# Tuning a minibinder against a DUF4286 protein

The target was a DUF4286 domain-containing protein from unclassified Bacteroidales. Its site combined beta strands with neighbouring helices and loops, and a 92-residue minibinder lay against it through helices 1 and 3.

Target sequence: MIIFNTTYHVDDEIHSDYLDYIRSTFIPQALESGFLYEARLARIVAQHNEPGTSYSLQFRVKNSDTLRLWLNTSGDSLNKELVARFGSKIAGFVTLLEEID

Starting binder: SIKTYKILLTFLKAMFDHVKKQQYRVKRNGDEDDPEDKELIEEFEEKIQAYKEALEKLEKNPDDEELQEELDKLQAEIWELGWEYYKSILSR

Here is the predicted structure of the unmutated complex.
């Protein structure tokens, strides 16, 4: 089982717009196919005086083949829409996590 | 602000370090390099260097709107490269 994690660093001025879009559009559309499930959005606790806010958005997915299928059918267009909307004010960094017993 | 761009540079460098580590894993395991991955890494290096250079210029001229626009464009382009990198990894 794989966790598809993206860490976003978000400029202060678009914080509310980012959260609204992620909750109302990105997450629902990412979950639509059923390939991704158990969305979790969390703020990453940062040290003092750093501008911007970092977030972790995670989805569970059965395996890397299922993630690849989601990317090819939905994920690429969703990411491109996110970049088109916020690209000058946020950046995302993907990390794939494998659950360890 | 300059401080915002500096934090973004740190974030973008972390993406690049991850990409380089994946390339080294491929070589160590005896797999042949994918030519598309090599091109992506080279493009990463170019854009990260361009970002660093534009930021150094902006530090000396903080009100330069053209440099701010260049940094914004490079940030979005670097993010797209990271996405293409992860798609390439998953296709293997």
């Amino acid at each position: 089982m794989i966790i598809f994690n993206t860490t976003y660093h978000v400029d202060d001025e678009i914080h509310s717009d980012y959260l609204d879009y992620i909750r109302s559009t990105f997450i629902p559309q990412a979950l639509e196919s059923g390939f991704l499930y158990e969305a979790r959005l969390a703020r990453i606790v940062a040290q003092h005086n750093e501008p911007g806010t970092s977030y972790s958005l995670q989805f569970r997915v059965k395996n890397s083949d299922t993630l690849r299928l989601w990317l090819n059918t939905s994920g690429d267009s969703l990411n491109k829409e996110l970049v088109a909307r916020f690209g000058s004010k946020i950046a995302g960094f993907v990390t794939l996590l494998e659950e360890i017993d | 602000s300059i401080k915002t761009y500096k934090i973004l540079l740190t974030f973008l460098k972390a993406m690049f370090d991850h990409v380089k580590k994946q390339q080294y894993r491929v070589k160590r395991n005896g797999d042949e390099d994918d030519p598309e991955d090599k091109e992506l890494i080279e493009e990463f290096e170019e854009k990260i260097q361009a970002y660093k250079e534009a930021l150094e210029k902006l530090e000396k001229n903080p009100d330069d709107e053209e440099l701010q626009e260049e940094l914004d464009k490079l940030q979005a382009e670097i993010w797209e490269l990271g996405w293409e990198y992860y798609k390439s990894i998953l296709s293997r």

Every structure and outcome here was computed, and none came from a binding measurement. Each mutant was built on the best binder so far, called the baseline, and compared with it.

## The strand surface and its borders

The first mutant changed M to I at position 15, which touched target F93, and Y to L at position 86, which rested on target V94. The prediction hardly moved, so the baseline stayed. Binder I15 still met target F93, and binder L86 reached target L71, V94 and L96, suggesting that these hydrophobic spots accepted more than one shape.

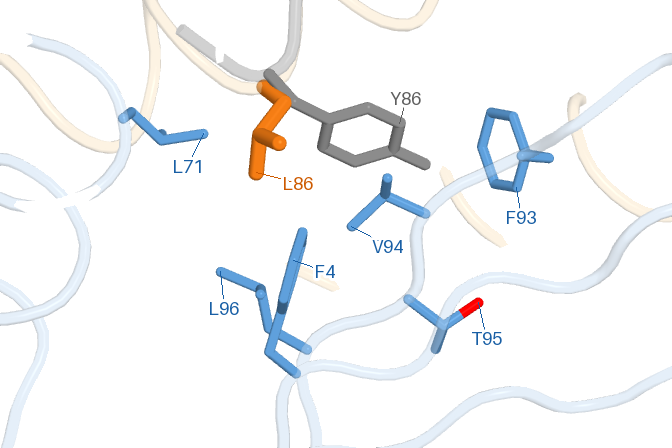
Y to L at position 86, with the old side chain in gray, the new one in orange, and target residues including L71, V94 and L96 in blue. Throughout, dashed lines are the polar contacts of just the one model drawn; the text counts only contacts that most of the models share.

Next came K to M at position 87, where the lysine formed a salt bridge with target D76 and sat near the like-charged target K80. This mutant came out behind in the prediction. The model could not place it reliably, perhaps because methionine kept lysine's flexibility but lacked the charge to pair with an aspartate.

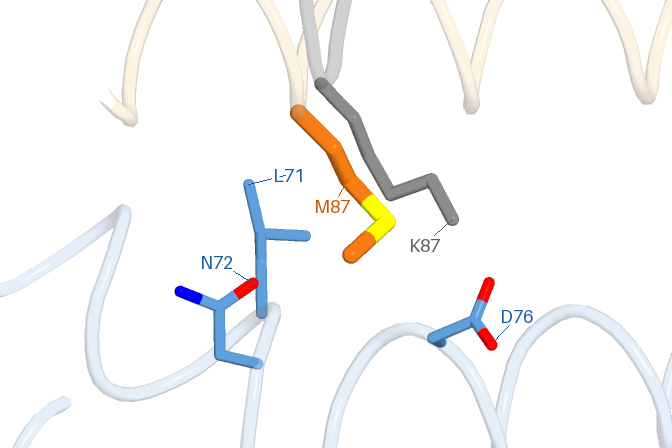
K to M at position 87, beside target L71, N72 and D76.

K to W at position 3 was paired with D to N at position 72, replacing residues that touched target P51 and S88, respectively. The result was less likely to bind, by the model. No dependable binding geometry emerged, so neither the added bulk nor the altered charges could be singled out.

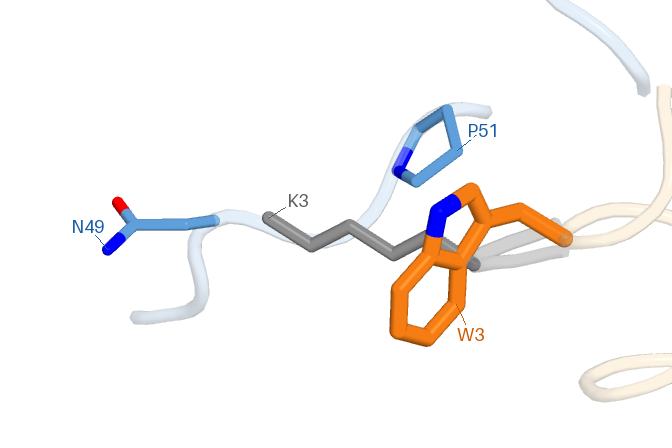
K to W at position 3, near target N49 and P51.

Another mutant combined M to I at position 15, next to target F93, with W to L at position 83. That tryptophan lay against target F4, L71, G75, D76, N79 and V94, and hydrogen-bonded to the aspartate. The pair was expected to hurt, and the binder's placement became uncertain. Since I15 had been tolerated earlier, suspicion fell on the leucine, which had neither the broad ring nor its hydrogen-bond donor.

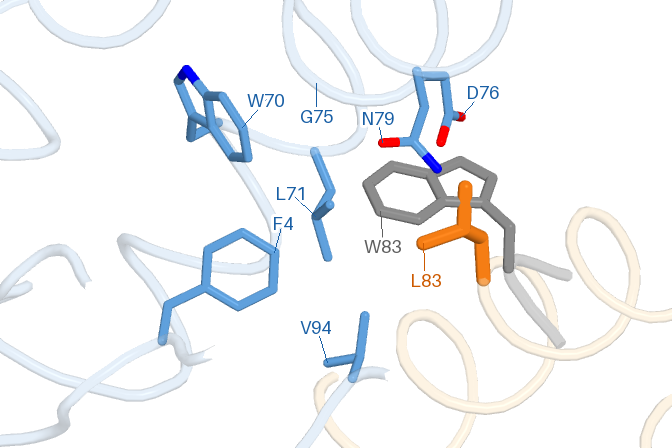
W to L at position 83, among target F4, L71, D76, N79 and V94.

On helix 1, I to M at position 7 came with F to L at position 11. The isoleucine had touched target H9, E50 and P51, while the phenylalanine covered target T7, H9, A91, G92 and F93. The prediction put this mutant behind, with no convincing complex. Losing a flat ring over the strands was a plausible cause, though either mutation could have been responsible.

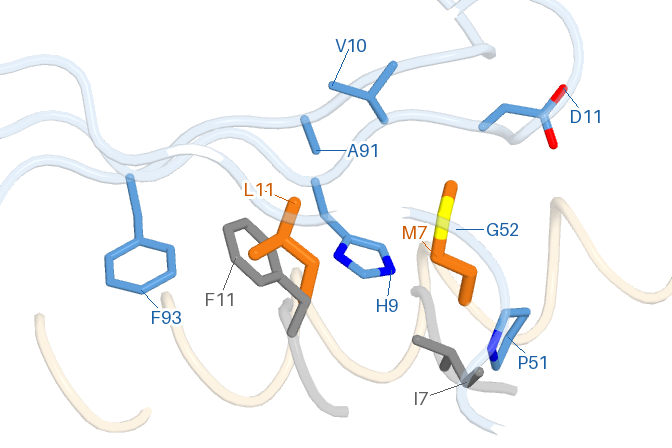
F to L at position 11 and I to M at position 7, facing target H9, P51, A91 and F93.

K to R at position 3 and E to L at position 80 altered the residues against target P51 and V83, respectively. The modelled interface held about level, and the baseline was retained. Both new side chains kept the same partners, so making position 80 hydrophobic apparently added little in this pairing.

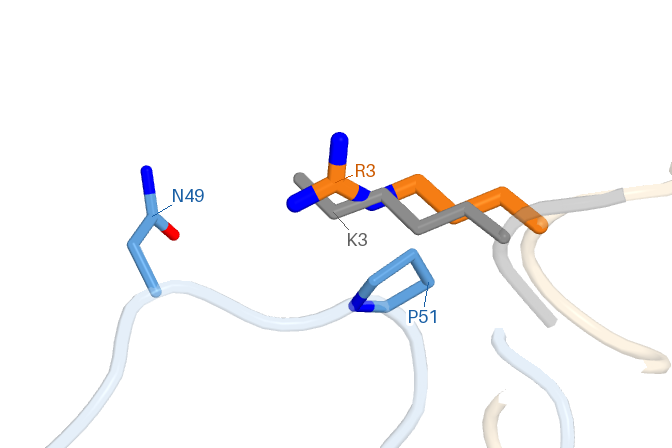
K to R at position 3, near target N49 and P51.

## Around the target's G87 to K89 loop

W to R at position 79 was tried with Y to E at position 86. The tryptophan nestled among target Y8, L82, V83, G87, I90, A91 and G92, and the tyrosine met target V94. By the model, binding became less likely, and no trustworthy arrangement was found. Both mutations put charges against largely nonpolar surfaces, where shedding water was probably costly.

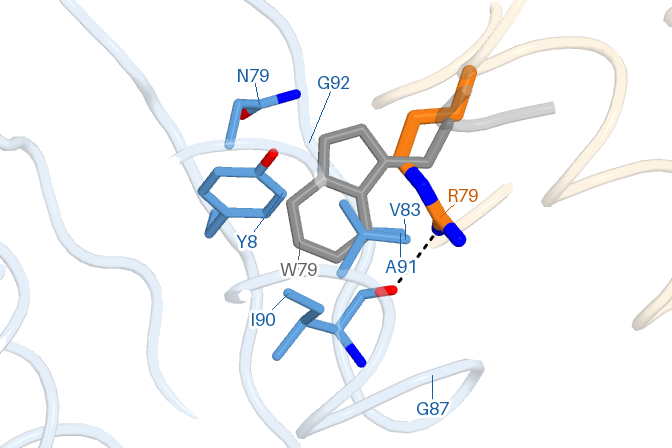
W to R at position 79, among target Y8, V83, I90 and A91.

L to M at position 8 replaced a residue that only grazed target H9 and A91. The modelled interface improved, and this mutant became the baseline. Binder M8 settled against target I90, possibly because an unbranched, flexible chain could reach a surface that leucine could not.

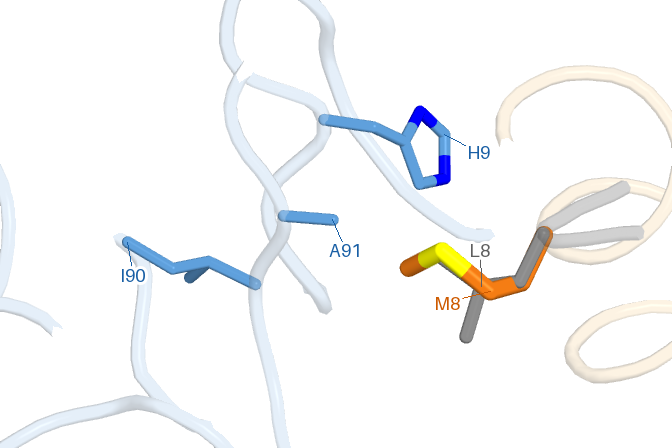
L to M at position 8, beside target H9, I90 and A91.

Then came T to S at position 4 and Q to T at position 75. The threonine brushed target D11 and P51, while the glutamine leaned on target S88 and hydrogen-bonded to the target backbone at G87, S88 and I90. The pair came out ahead in the prediction and was carried forward. Binder S4 kept the same light contacts, and binder T75 still touched target S88 but gave up the hydrogen bonds. Meanwhile, binder D72 gained a salt bridge with target K89. A shorter residue at 75 may have let the helix sit more comfortably against the loop, but neither mutation was tested alone.

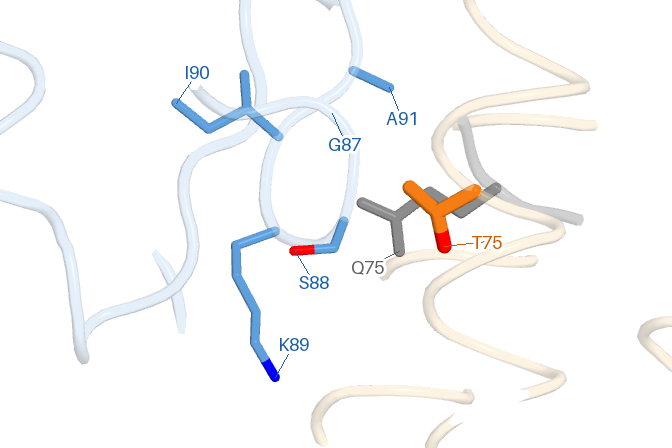
Q to T at position 75, alongside target G87, S88, K89 and I90.

A to V at position 76 accompanied W to V at position 79. The alanine touched target G87 and shared a backbone hydrogen bond with it, while the tryptophan filled the pocket around target Y8, L82 and I90. The modelled interface deteriorated sharply. Binder V76 met target G87 and S88, but binder V79 reached only target V83 and A91, and the salt bridge to target K89 disappeared. An underfilled pocket was a likely contributor.

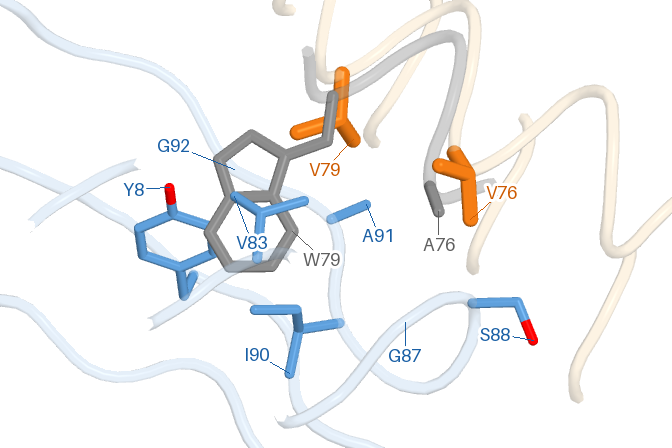
W to V at position 79 and A to V at position 76, near target Y8, V83, G87, S88 and A91.

## Along binder helix 3

S to V at position 4, lightly touching target D11 and P51, was combined with W to V at position 83, which contacted target F4, L71, D76, N79 and V94. This mutant fell far behind in the prediction and could not be positioned with confidence. As with leucine earlier, a smaller aliphatic residue seemed a poor substitute for binder W83, although each had come with a second mutation.

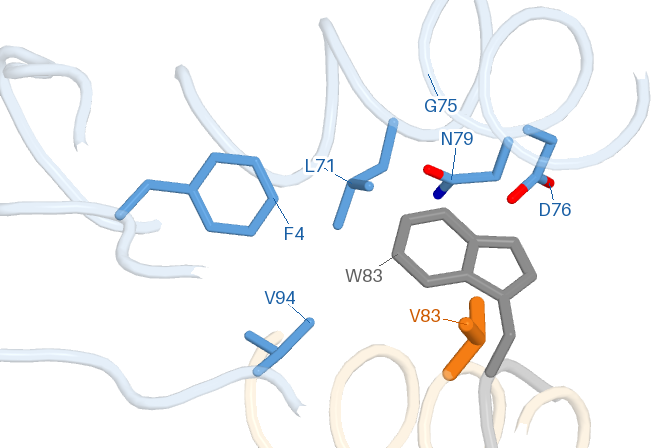
W to V at position 83, among target F4, L71, D76, N79 and V94.

A to E at position 76, against target G87, was joined by R to K at position 92, which skimmed target R68. Together they were expected to hurt. Binder E76 touched target G87 and S88, binder K92 found no lasting partner, and binder D72 lost its salt bridge with target K89. That loss may have mattered, though its cause was unclear.

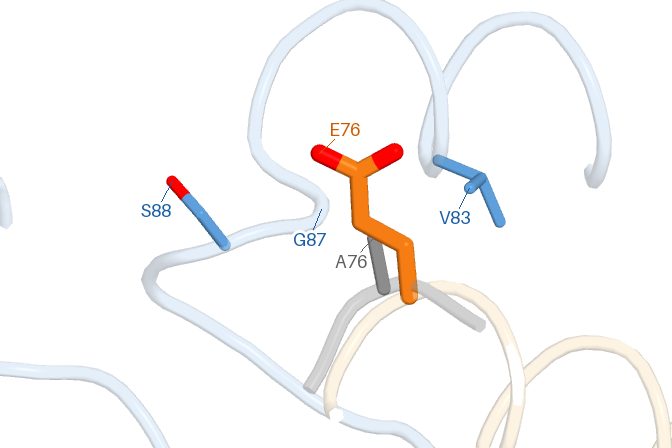
A to E at position 76, beside target V83, G87 and S88.

W to Q at position 79, a single mutation, replaced the ring lodged between target Y8, L82, V83 and I90. The modelled interface deteriorated. Binder Q79 touched only target A91, and binder F11 lost contact with target T7 and Y8. This isolated the tryptophan's contribution and, in line with the arginine and valine mutants, suggested a pocket suited to a large hydrophobic ring.

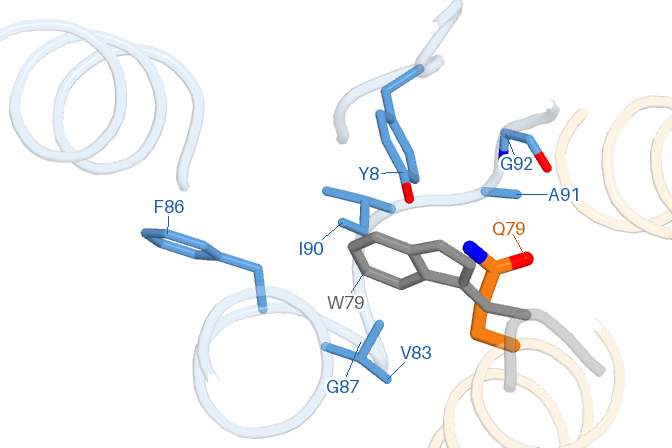
W to Q at position 79, among target Y8, V83, I90 and A91.

## The target's helical flank

E to Y at position 84 replaced a glutamate that formed a salt bridge with target K80 while lying near the like-charged target D76. The mutant was less likely to bind, by the model. Binder Y84 made no persistent contact, so the attraction to the lysine had probably outweighed any repulsion from the aspartate.

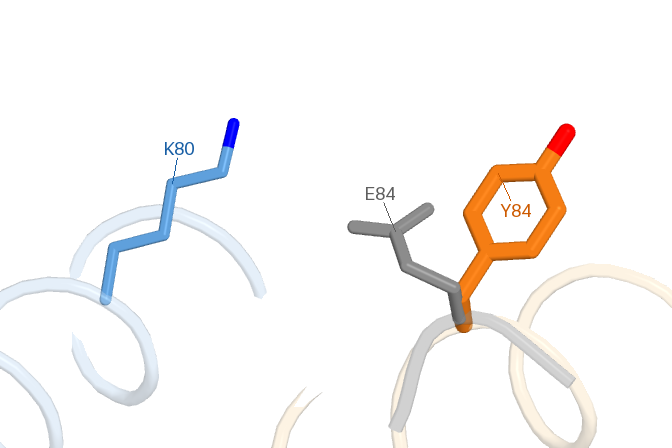
E to Y at position 84, near target K80.

Y to M at position 5, which grazed target K89, came with K to E at position 87, the salt-bridge partner of target D76. The modelled interface deteriorated greatly. Binder M5 had no regular partner, binder E87 placed a negative charge near target D76, and binder W83 no longer rested against that aspartate. Together with the earlier methionine mutant, this pointed to a preference for positive charge at 87.

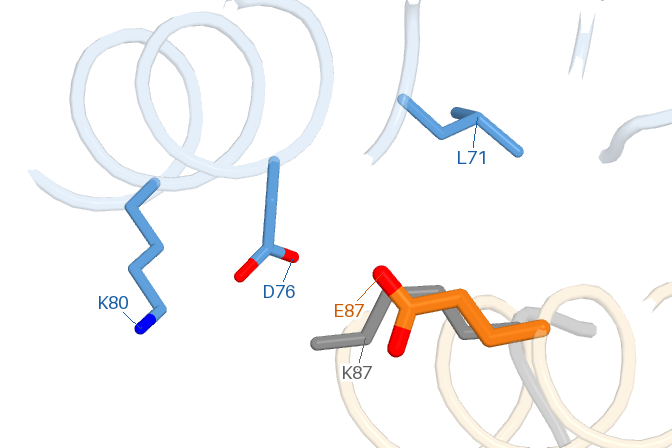
K to E at position 87, beside target L71, D76 and K80.

Q to M at position 22, which had no consistent target contact, was paired with S to N at position 91, which just reached target R68. The mutant came out ahead in the prediction and became the baseline. Binder M22 brushed target L96, and binder N91 hydrogen-bonded to target N72. The longer reach of the amide offered a reasonable explanation, but the credit belonged to the pair.

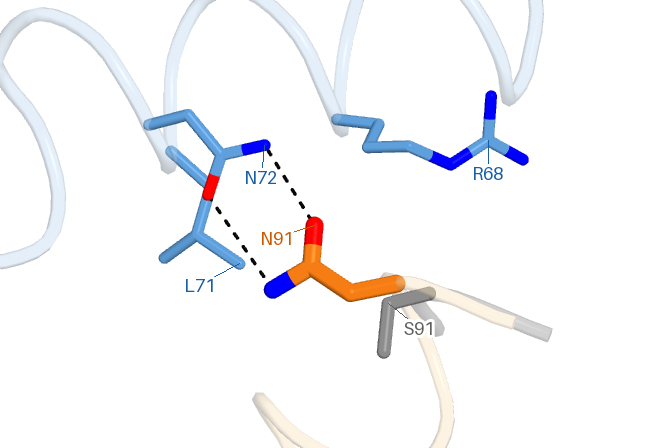
S to N at position 91, near target R68, L71 and N72.

A to K at position 76 replaced the alanine against target G87. The prediction was essentially unchanged, and the baseline kept its alanine. Binder K76 preserved the backbone hydrogen bond to target G87 and also touched target V83, so size alone seemed unlikely to explain the earlier results at this position.

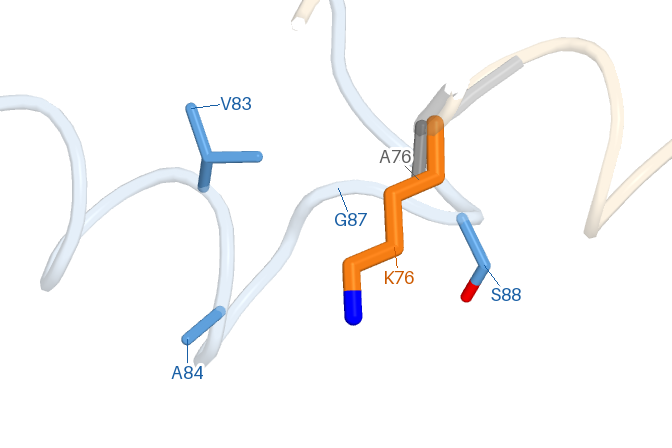
A to K at position 76, beside target V83, A84, G87 and S88.

## The whole interface

The best design came out far ahead of the start in the prediction, with a confidently modelled interface. It carried T to S at position 4, L to M at position 8, Q to M at position 22, Q to T at position 75 and S to N at position 91.

Final binder: SIKSYKIMLTFLKAMFDHVKKMQYRVKRNGDEDDPEDKELIEEFEEKIQAYKEALEKLEKNPDDEELQEELDKLTAEIWELGWEYYKSILNR

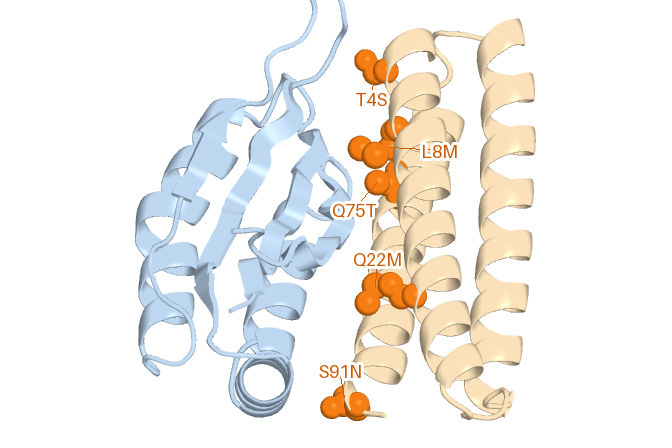
The final complex, with the target in pale blue, the binder in pale orange and side chains that differ from the start as orange spheres.

The predictions favored a binder anchored by large aromatic side chains: W79 in the pocket by target Y8 and I90, W83 between target L71, D76 and V94, and F11 across the strands. The case was clearest for binder W79, the only one of these mutated alone. Around them, the model preferred complementary charges, with binder K87 facing target D76, binder E84 facing target K80 and, less certainly, binder D72 facing target K89.

Predicted gains came from the margins: a flexible methionine at binder position 8, small polar residues at 4 and 75 together, and methionine at 22 together with a hydrogen-bonding asparagine at 91. The predictions argued against shrinking the aromatic anchors, putting polar or charged residues into the hydrophobic pocket, and removing or reversing the charges that paired with the target's helical flank.